# Mutating a minibinder against a PadR-family regulator

The target is a transcription regulator PadR N-terminal domain-containing protein from Pseudomonadota.

Target sequence: MRPRESNRQGRHLASFALLLCAEAPAHGLALHRSINELLPEGLTVDAGNLYRLLREMEARGTLRSEWSTVGSGAARRVYQITPAGLDELAEWREDIARRRQAFDLFIQRYDALPVRNTRTLKESAR

Starting binder sequence: MRVKQKGNKVYIYDDKDNRYEIDAEYAEMFMELLMDPEKASSENPLKIFEEELSKFKFESEEEKRKVAEKHAKVFKEFRGKLKSQ

Predicted complex (target, then binder):
């Protein structure tokens, strides 16, 4: 992890917002709900932070929004990914893939530790 | 800010966990106004809500005004609990 930990959730928020908007146009509370479903149990995204991020992403051109006109439903702002957003999403995909490889290596190294064979290790160490 | 939806209502919570209720139909608009620096600092939230609710279909102007008054009241109370942008 290169940036400060205080920005860690914000980085993941942007990557998932891009991904979800690339899958389908979505309004802010739907994004909030979908992102929370992807988080580990007990963790939630602050709704205010998500809305500020969505506005920042639109301002920098990775998302765009428009008001949806639904028949009997309420009007709501719907976000969708832009070409620039797709480029950024692809960069996120590569970054995440590299991080996943590092995590996989960590787990492989942990699983190879003698501690997993505690009974065998104890019998060998006299 | 925490946000929970239950049925046709959306509940928002301030830093002290006081609960505020808004209609789910207008929750997206409410959140966007609250997080928009220009709109959140408005001296006349009722006018802002009346203007924004013009994007929605209402049976009458009286119905629109009732919705605007309800949500502008919650807006005034909740924004006093947030830091200015």

All structures and binding changes here come from a computer model's assessment of each variant's interface, not from measurement.

## The binder's first helix and flanking positions

Q: The starting binder has no reliable pose, so its residues have no assignable contacts. What do Met1→His and Glu25→Phe, both in its loops, do?

A: They give a predicted loss. The binder still cannot be placed, leaving no contacts to explain why.

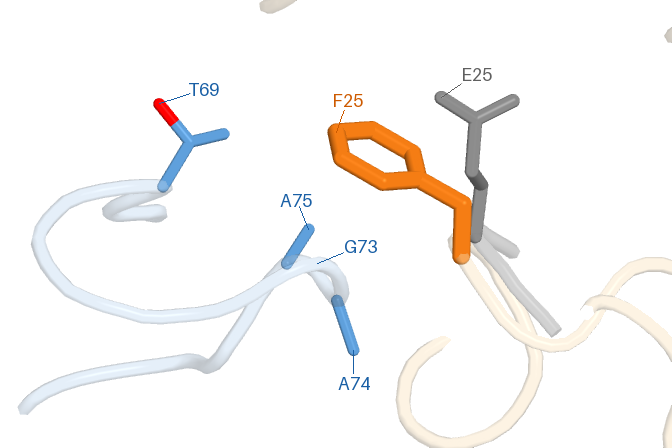
Glu25→Phe near target Thr69 and Gly73 to Ala75, with the old binder laid onto the new pose, the old side chain gray, the new one orange and target residues blue. The close-ups each come from a single predicted structure, whose polar contacts are dashed; the description keeps to bonds found in a majority of the models.

Q: What about Gln5→Met in the first strand, Met31→Phe in the first helix and Lys55→Asn in the third?

A: This mutant is computed to be unfavorable, and its position on the target remains uncertain.

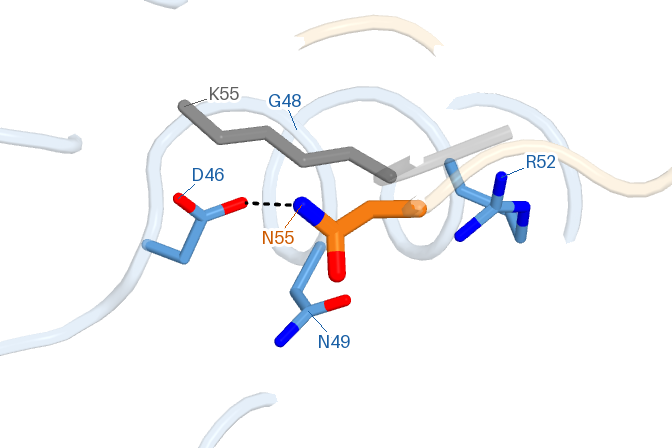
Lys55→Asn near target Asp46, Gly48, Asn49 and Arg52, with the old binder laid onto the new pose.

Q: How does a charge reversal in the first helix, Glu28→Arg, fare alongside Lys57→Tyr in a loop?

A: The pair is expected to reduce affinity. Again, no dependable pose emerges.

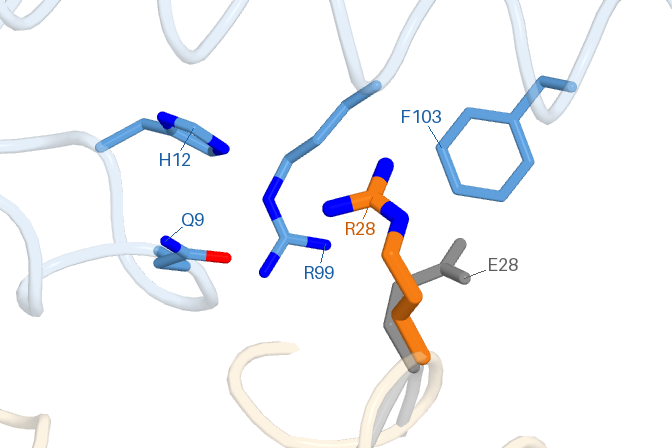
Glu28→Arg near target Gln9, His12, Arg99 and Phe103, with the old binder laid onto the new pose.

Q: What happens with Ala27→Arg and Met29→Gly, both in the first helix?

A: Another predicted loss, with no settled pose, leaves the starting design as the running best. Glycine tends to destabilize helices, which may contribute.

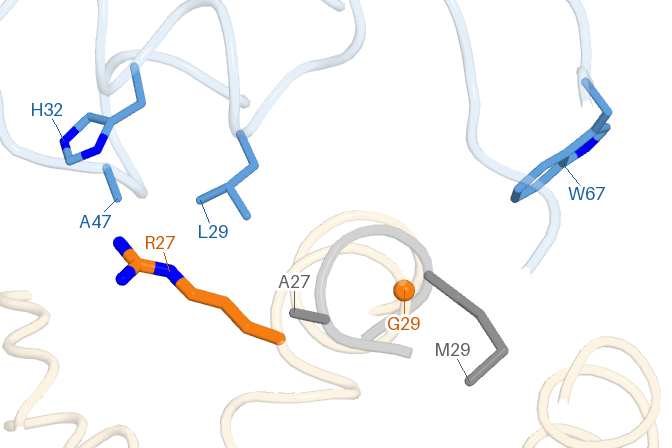
Ala27→Arg and Met29→Gly near target Leu29, His32, Ala47 and Trp67.

Q: In the same helix, what comes of shortening one acid, Glu28→Asp, and making another aromatic, Glu32→Trp?

A: The result is a predicted gain, and this mutant becomes the running best, with a well-defined pose. Asp28 rests against target His27, Tyr51 and Arg76, and hydrogen-bonds to Tyr51 and the backbone of Gly28 and Arg77. Trp32 lies against target Tyr51, Arg55, Trp67 and Arg77.

A short carboxylate suits backbone NH groups, while an indole suits aromatic rings and the flat faces of arginines. Either mutation, or both, could be responsible.

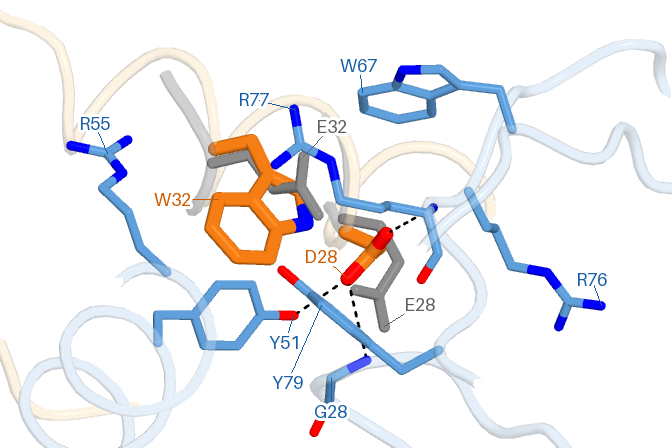
Glu28→Asp and Glu32→Trp with target Gly28, Tyr51, Arg55, Trp67, Arg76, Arg77 and Tyr79.

## The target's strands and loops

Q: The binder's loop residue Tyr26 packs against target Ala74, and its third-helix Glu52 grazes target Trp67 and Arg77. What do Tyr26→Arg and Glu52→Arg do?

A: They are computed to be favorable, and both join the running best. Arg26 only brushes Ala74, but binder Arg52 settles against Trp67, plausibly because arginine pairs well with aromatic rings.

Elsewhere, binder Val3 reaches target Leu29, Trp32 hydrogen-bonds to target Tyr79, and His71 to the backbone of target Gly73. A close approach of like charges, binder Lys55 and target Arg77, also disappears.

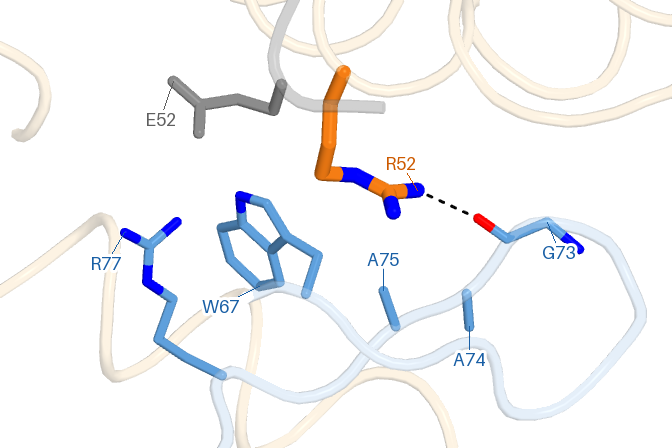
Glu52→Arg with target Trp67, Gly73, Ala74, Ala75 and Arg77.

Q: Binder Met1 makes backbone hydrogen bonds with target Asp46 and Ala47, and Asp28 bonds to target Gly28, Tyr51 and Arg77. What follows from Met1→Phe with Asp28→Ser?

A: A large predicted loss follows, and the pose is no longer reliable. Serine probably cannot reproduce the carboxylate's hydrogen bonds, although Phe1 may share the blame.

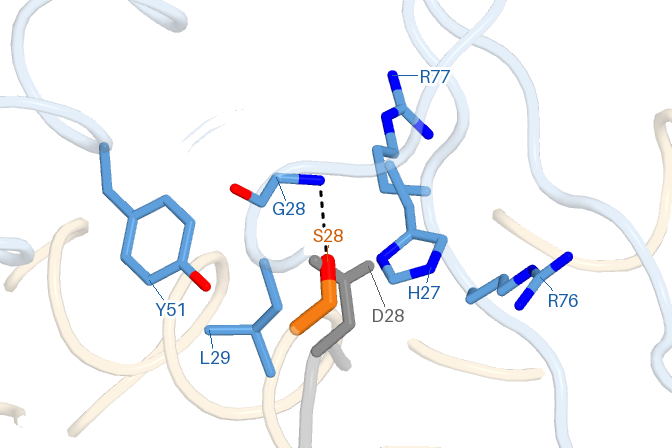
Asp28→Ser with target His27, Gly28, Leu29, Tyr51, Arg76 and Arg77.

Q: In the binder's first strand, Val3 contacts target Leu29 and Gln5 skims target Arg33, while Arg26 brushes target Ala74. How do Val3→Met, Gln5→Ile and Arg26→Tyr fare?

A: They are expected to reduce affinity sharply, and the model cannot place the binder. Isoleucine gives up glutamine's hydrogen-bonding amide, one possible cause among three.

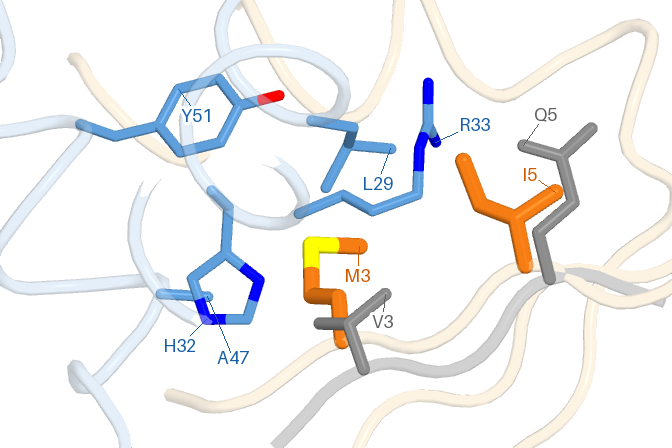
Val3→Met and Gln5→Ile near target Leu29, His32, Arg33, Ala47 and Tyr51, with the mutant laid onto the earlier pose.

Q: The binder's loop residue Phe56 leans on target Thr69, and its fourth-helix Val74 has no lasting target contact. What about Phe56→Tyr with Val74→Ile?

A: This pair is expected to enhance affinity and is carried forward. Tyr56 still leans on Thr69 and Ile74 still makes no steady contact, so the contacts do not explain the result.

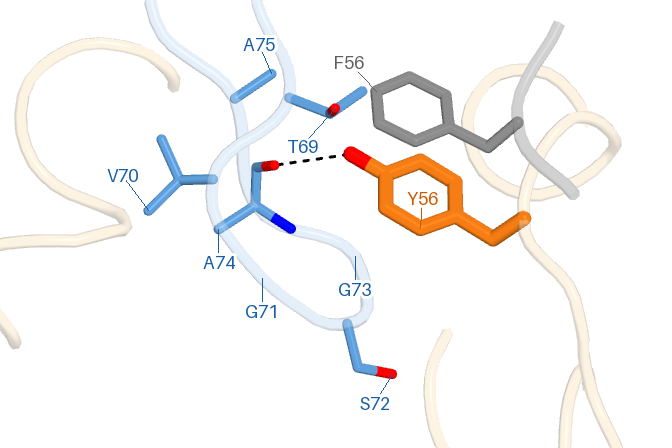
Phe56→Tyr beside the target loop from Thr69 to Ala75.

## Around target Tyr51 and Ala74

Q: Binder Met31 packs against target Ala47 and Tyr51, Asp36 forms a salt bridge with target Arg55, and Leu53 touches target Gly73. What do Met31→Tyr, Asp36→Glu and Leu53→Met do?

A: The mutant is computed to be strongly unfavorable, with no trustworthy pose. A rigid ring may not fit where flexible methionine did, or the longer acid may misalign the salt bridge.

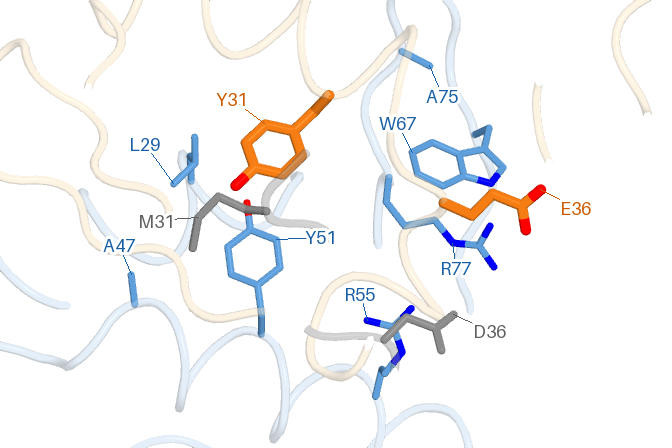
Met31→Tyr and Asp36→Glu near target Ala47, Tyr51, Arg55 and Trp67, with the mutant laid onto the earlier pose.

Q: Binder Glu25 sits against target Ala74, while Phe49, in the third helix, has no steady target contact. What is the effect of Glu25→Lys with Phe49→Ile?

A: The predicted loss is large, and the pose becomes uncertain. Phe49 might support the binder's own fold, but this mutant cannot separate that from the charge reversal.

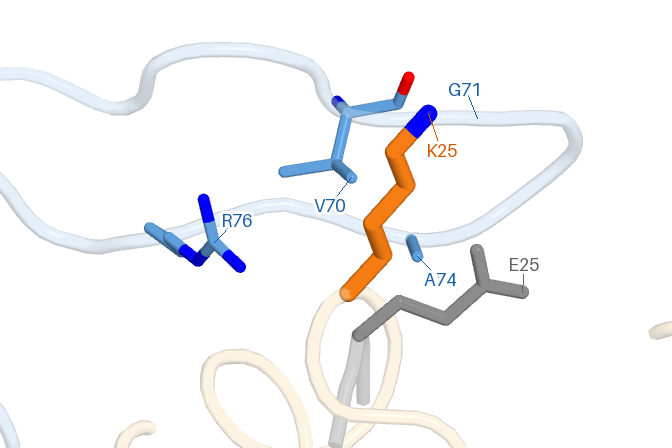
Glu25→Lys near target Val70, Gly71, Ala74 and Arg76, with the mutant laid onto the earlier pose.

Q: Binder Trp32 contacts target Tyr51, Arg55, Trp67, Arg77 and Tyr79, and Tyr56 touches target Thr69. What happens with Trp32→Ser and Tyr56→Phe?

A: Affinity is expected to fall steeply, and no clear pose survives. Phe56 was compatible with a defined pose earlier, so suspicion falls on serine, perhaps too small to cover this patch.

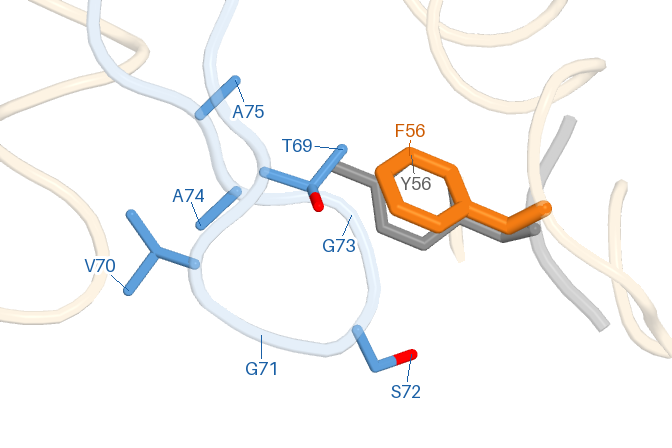
Tyr56→Phe beside target Thr69 to Ala75, with the mutant laid onto the earlier pose.

Q: With Trp32 in that same patch and Glu25 against target Ala74, what do Trp32→Asn and Glu25→His do?

A: Predicted binding is essentially unchanged, and the running best stays. His25 keeps the Ala74 contact, and Asn32 still meets target Tyr51, Trp67 and Arg77, though not Arg55 or Tyr79. Binder Val3 also leaves target Leu29, and Met29 leaves target Ala75.

Tryptophan is therefore not indispensable, at least alongside His25. A flat amide may replace part of the ring's packing.

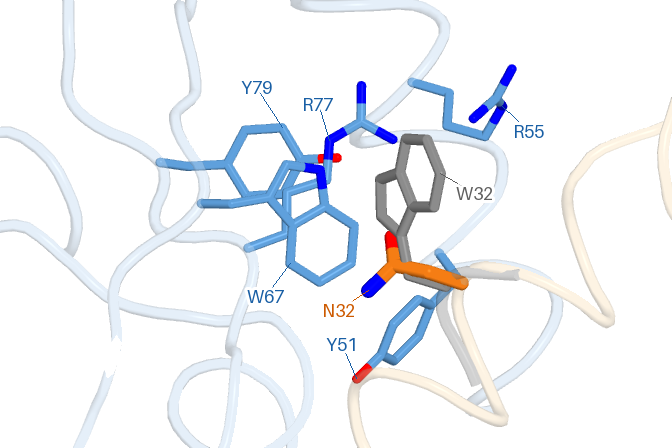
Trp32→Asn with target Tyr51, Arg55, Trp67, Arg77 and Tyr79.

## The target's helices and the Ala74 loop

Q: Binder Val3 touches target Leu29, Glu25 rests on target Ala74, and Arg26 just reaches it. What comes of combining Val3→Met, Glu25→Lys and Arg26→Tyr?

A: The combination gives a predicted gain and becomes the running best. Met3 spans target Leu29, His32 and Ala47, probably thanks to its length. Lys25 lies along target Gly73 and Ala74 and forms a backbone-to-backbone hydrogen bond with Ala75, which Tyr26 grazes. Binder Gln5 now packs against target Leu29 and bonds to its backbone.

All three mutations appeared earlier in mutants with large predicted losses. That points toward their former partners, Ile5 and Ile49, although the combinations differ in other ways too.

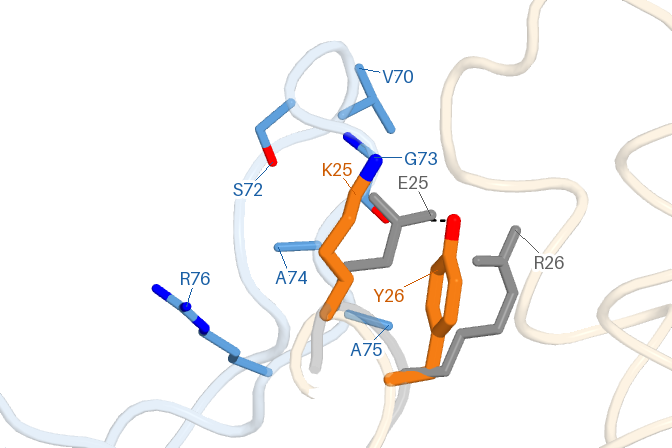
Glu25→Lys and Arg26→Tyr with target Val70 and Ser72 to Arg76.

Q: Binder Met3 covers target Leu29, His32 and Ala47, and first-helix Met35 packs against target Gly48, Tyr51 and Arg52. How do Met3→Thr and Met35→Trp fare?

A: They are computed to be markedly unfavorable. Trp35 keeps the same neighbors, but Thr3 hardly reaches its own, and binder Gln5 and Asp28 lose packing against target Leu29. Gln5 loses its hydrogen bond there too. Looser packing around Leu29 is a likely cause, whether from the short threonine or the bulky tryptophan.

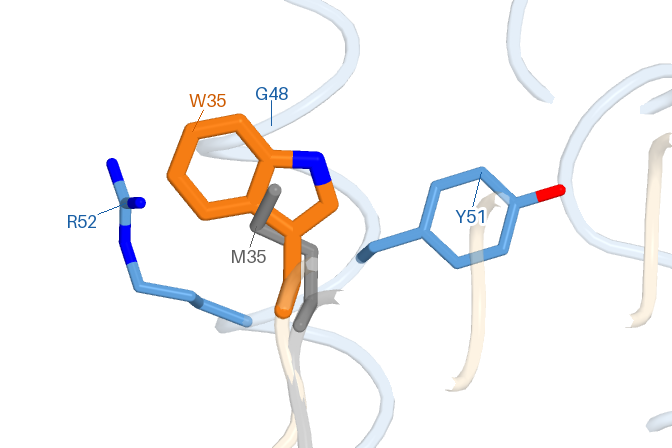
Met35→Trp with target Gly48, Tyr51 and Arg52.

Q: Binder Tyr26 grazes target Ala75, Met31 contacts target Ala47 and Tyr51, and Trp32 fills the patch between target Tyr51 and Trp67. What do Tyr26→Ser, Met31→Trp and Trp32→Leu do?

A: They bring a large predicted loss and no credible pose. Phenylalanine, tyrosine and tryptophan at binder position 31 have each accompanied a predicted loss. This suggests limited room, though none was tried alone.

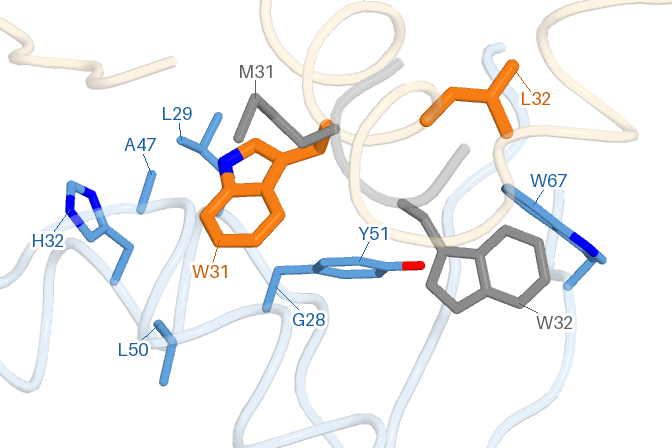
Trp32→Leu and Met31→Trp with target Gly28, Leu29, His32, Ala47, Leu50, Tyr51 and Trp67.

Q: Binder Lys25 contacts target Gly73, Ala74 and Ala75, and binder Arg52 rests on target Trp67. What about Lys25→Glu with Arg52→Gln?

A: The pair is expected to reduce affinity greatly, despite new contacts. Glu25 hydrogen-bonds to target Ser72 and still touches Ala74, Gln52 packs against and bonds to target Trp67, and Tyr56 regains target Thr69.

However, the backbone bond from position 25 to target Ala75 disappears, and binder Gln5 lets go of target Leu29 and Arg33. The binder may have shifted, trading useful contacts for poorer ones.

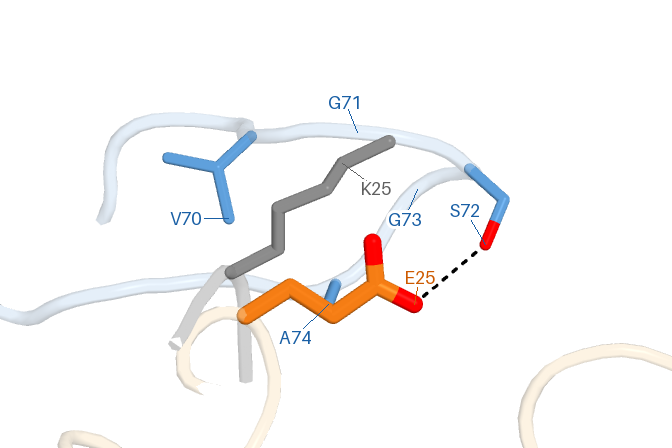
Lys25→Glu with the target loop from Val70 to Ala74.

## The whole interface

The best design overall carries Val3→Met, Glu25→Lys, Glu28→Asp, Glu32→Trp, Glu52→Arg, Phe56→Tyr and Val74→Ile. It shows a large predicted gain over the start and a confidently modelled interface.

Final binder sequence: MRMKQKGNKVYIYDDKDNRYEIDAKYADMFMWLLMDPEKASSENPLKIFEERLSKYKFESEEEKRKVAEKHAKIFKEFRGKLKSQ

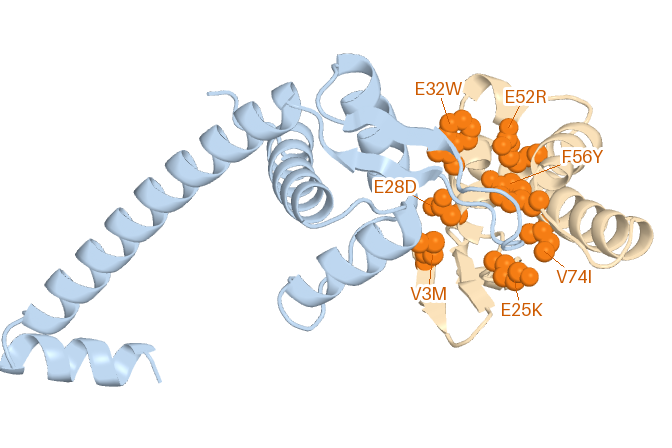
The final complex, with the target pale blue, the binder pale orange and side chains that differ from the start as orange spheres.

The predictions favor a binder whose first helix carries the interface. Position 28 suits a short acid that bonds to target Tyr51 and the backbone of Gly28, Leu29 and Arg77. Position 32 suits a flat side chain against target Tyr51, Trp67 and Arg77, with tryptophan retained and asparagine tolerated. Flexible methionines at 29, 31 and 35 supply packing, and Asp36 pairs with target Arg55.

On one flank, the predictions favor a long hydrophobic residue at binder position 3 and a hydrogen-bonding glutamine at 5, both against target Leu29. On the other, they favor binder Arg52 on target Trp67, Lys25 along target Gly73 to Ala75, and Tyr56, which in this design hydrogen-bonds to target Ser68.

They disfavor mutants with serine at binder position 28 or 32, rings at 31, threonine at 3, or isoleucine at 5 or 49. Each came with other mutations, so these are cautions rather than isolated effects.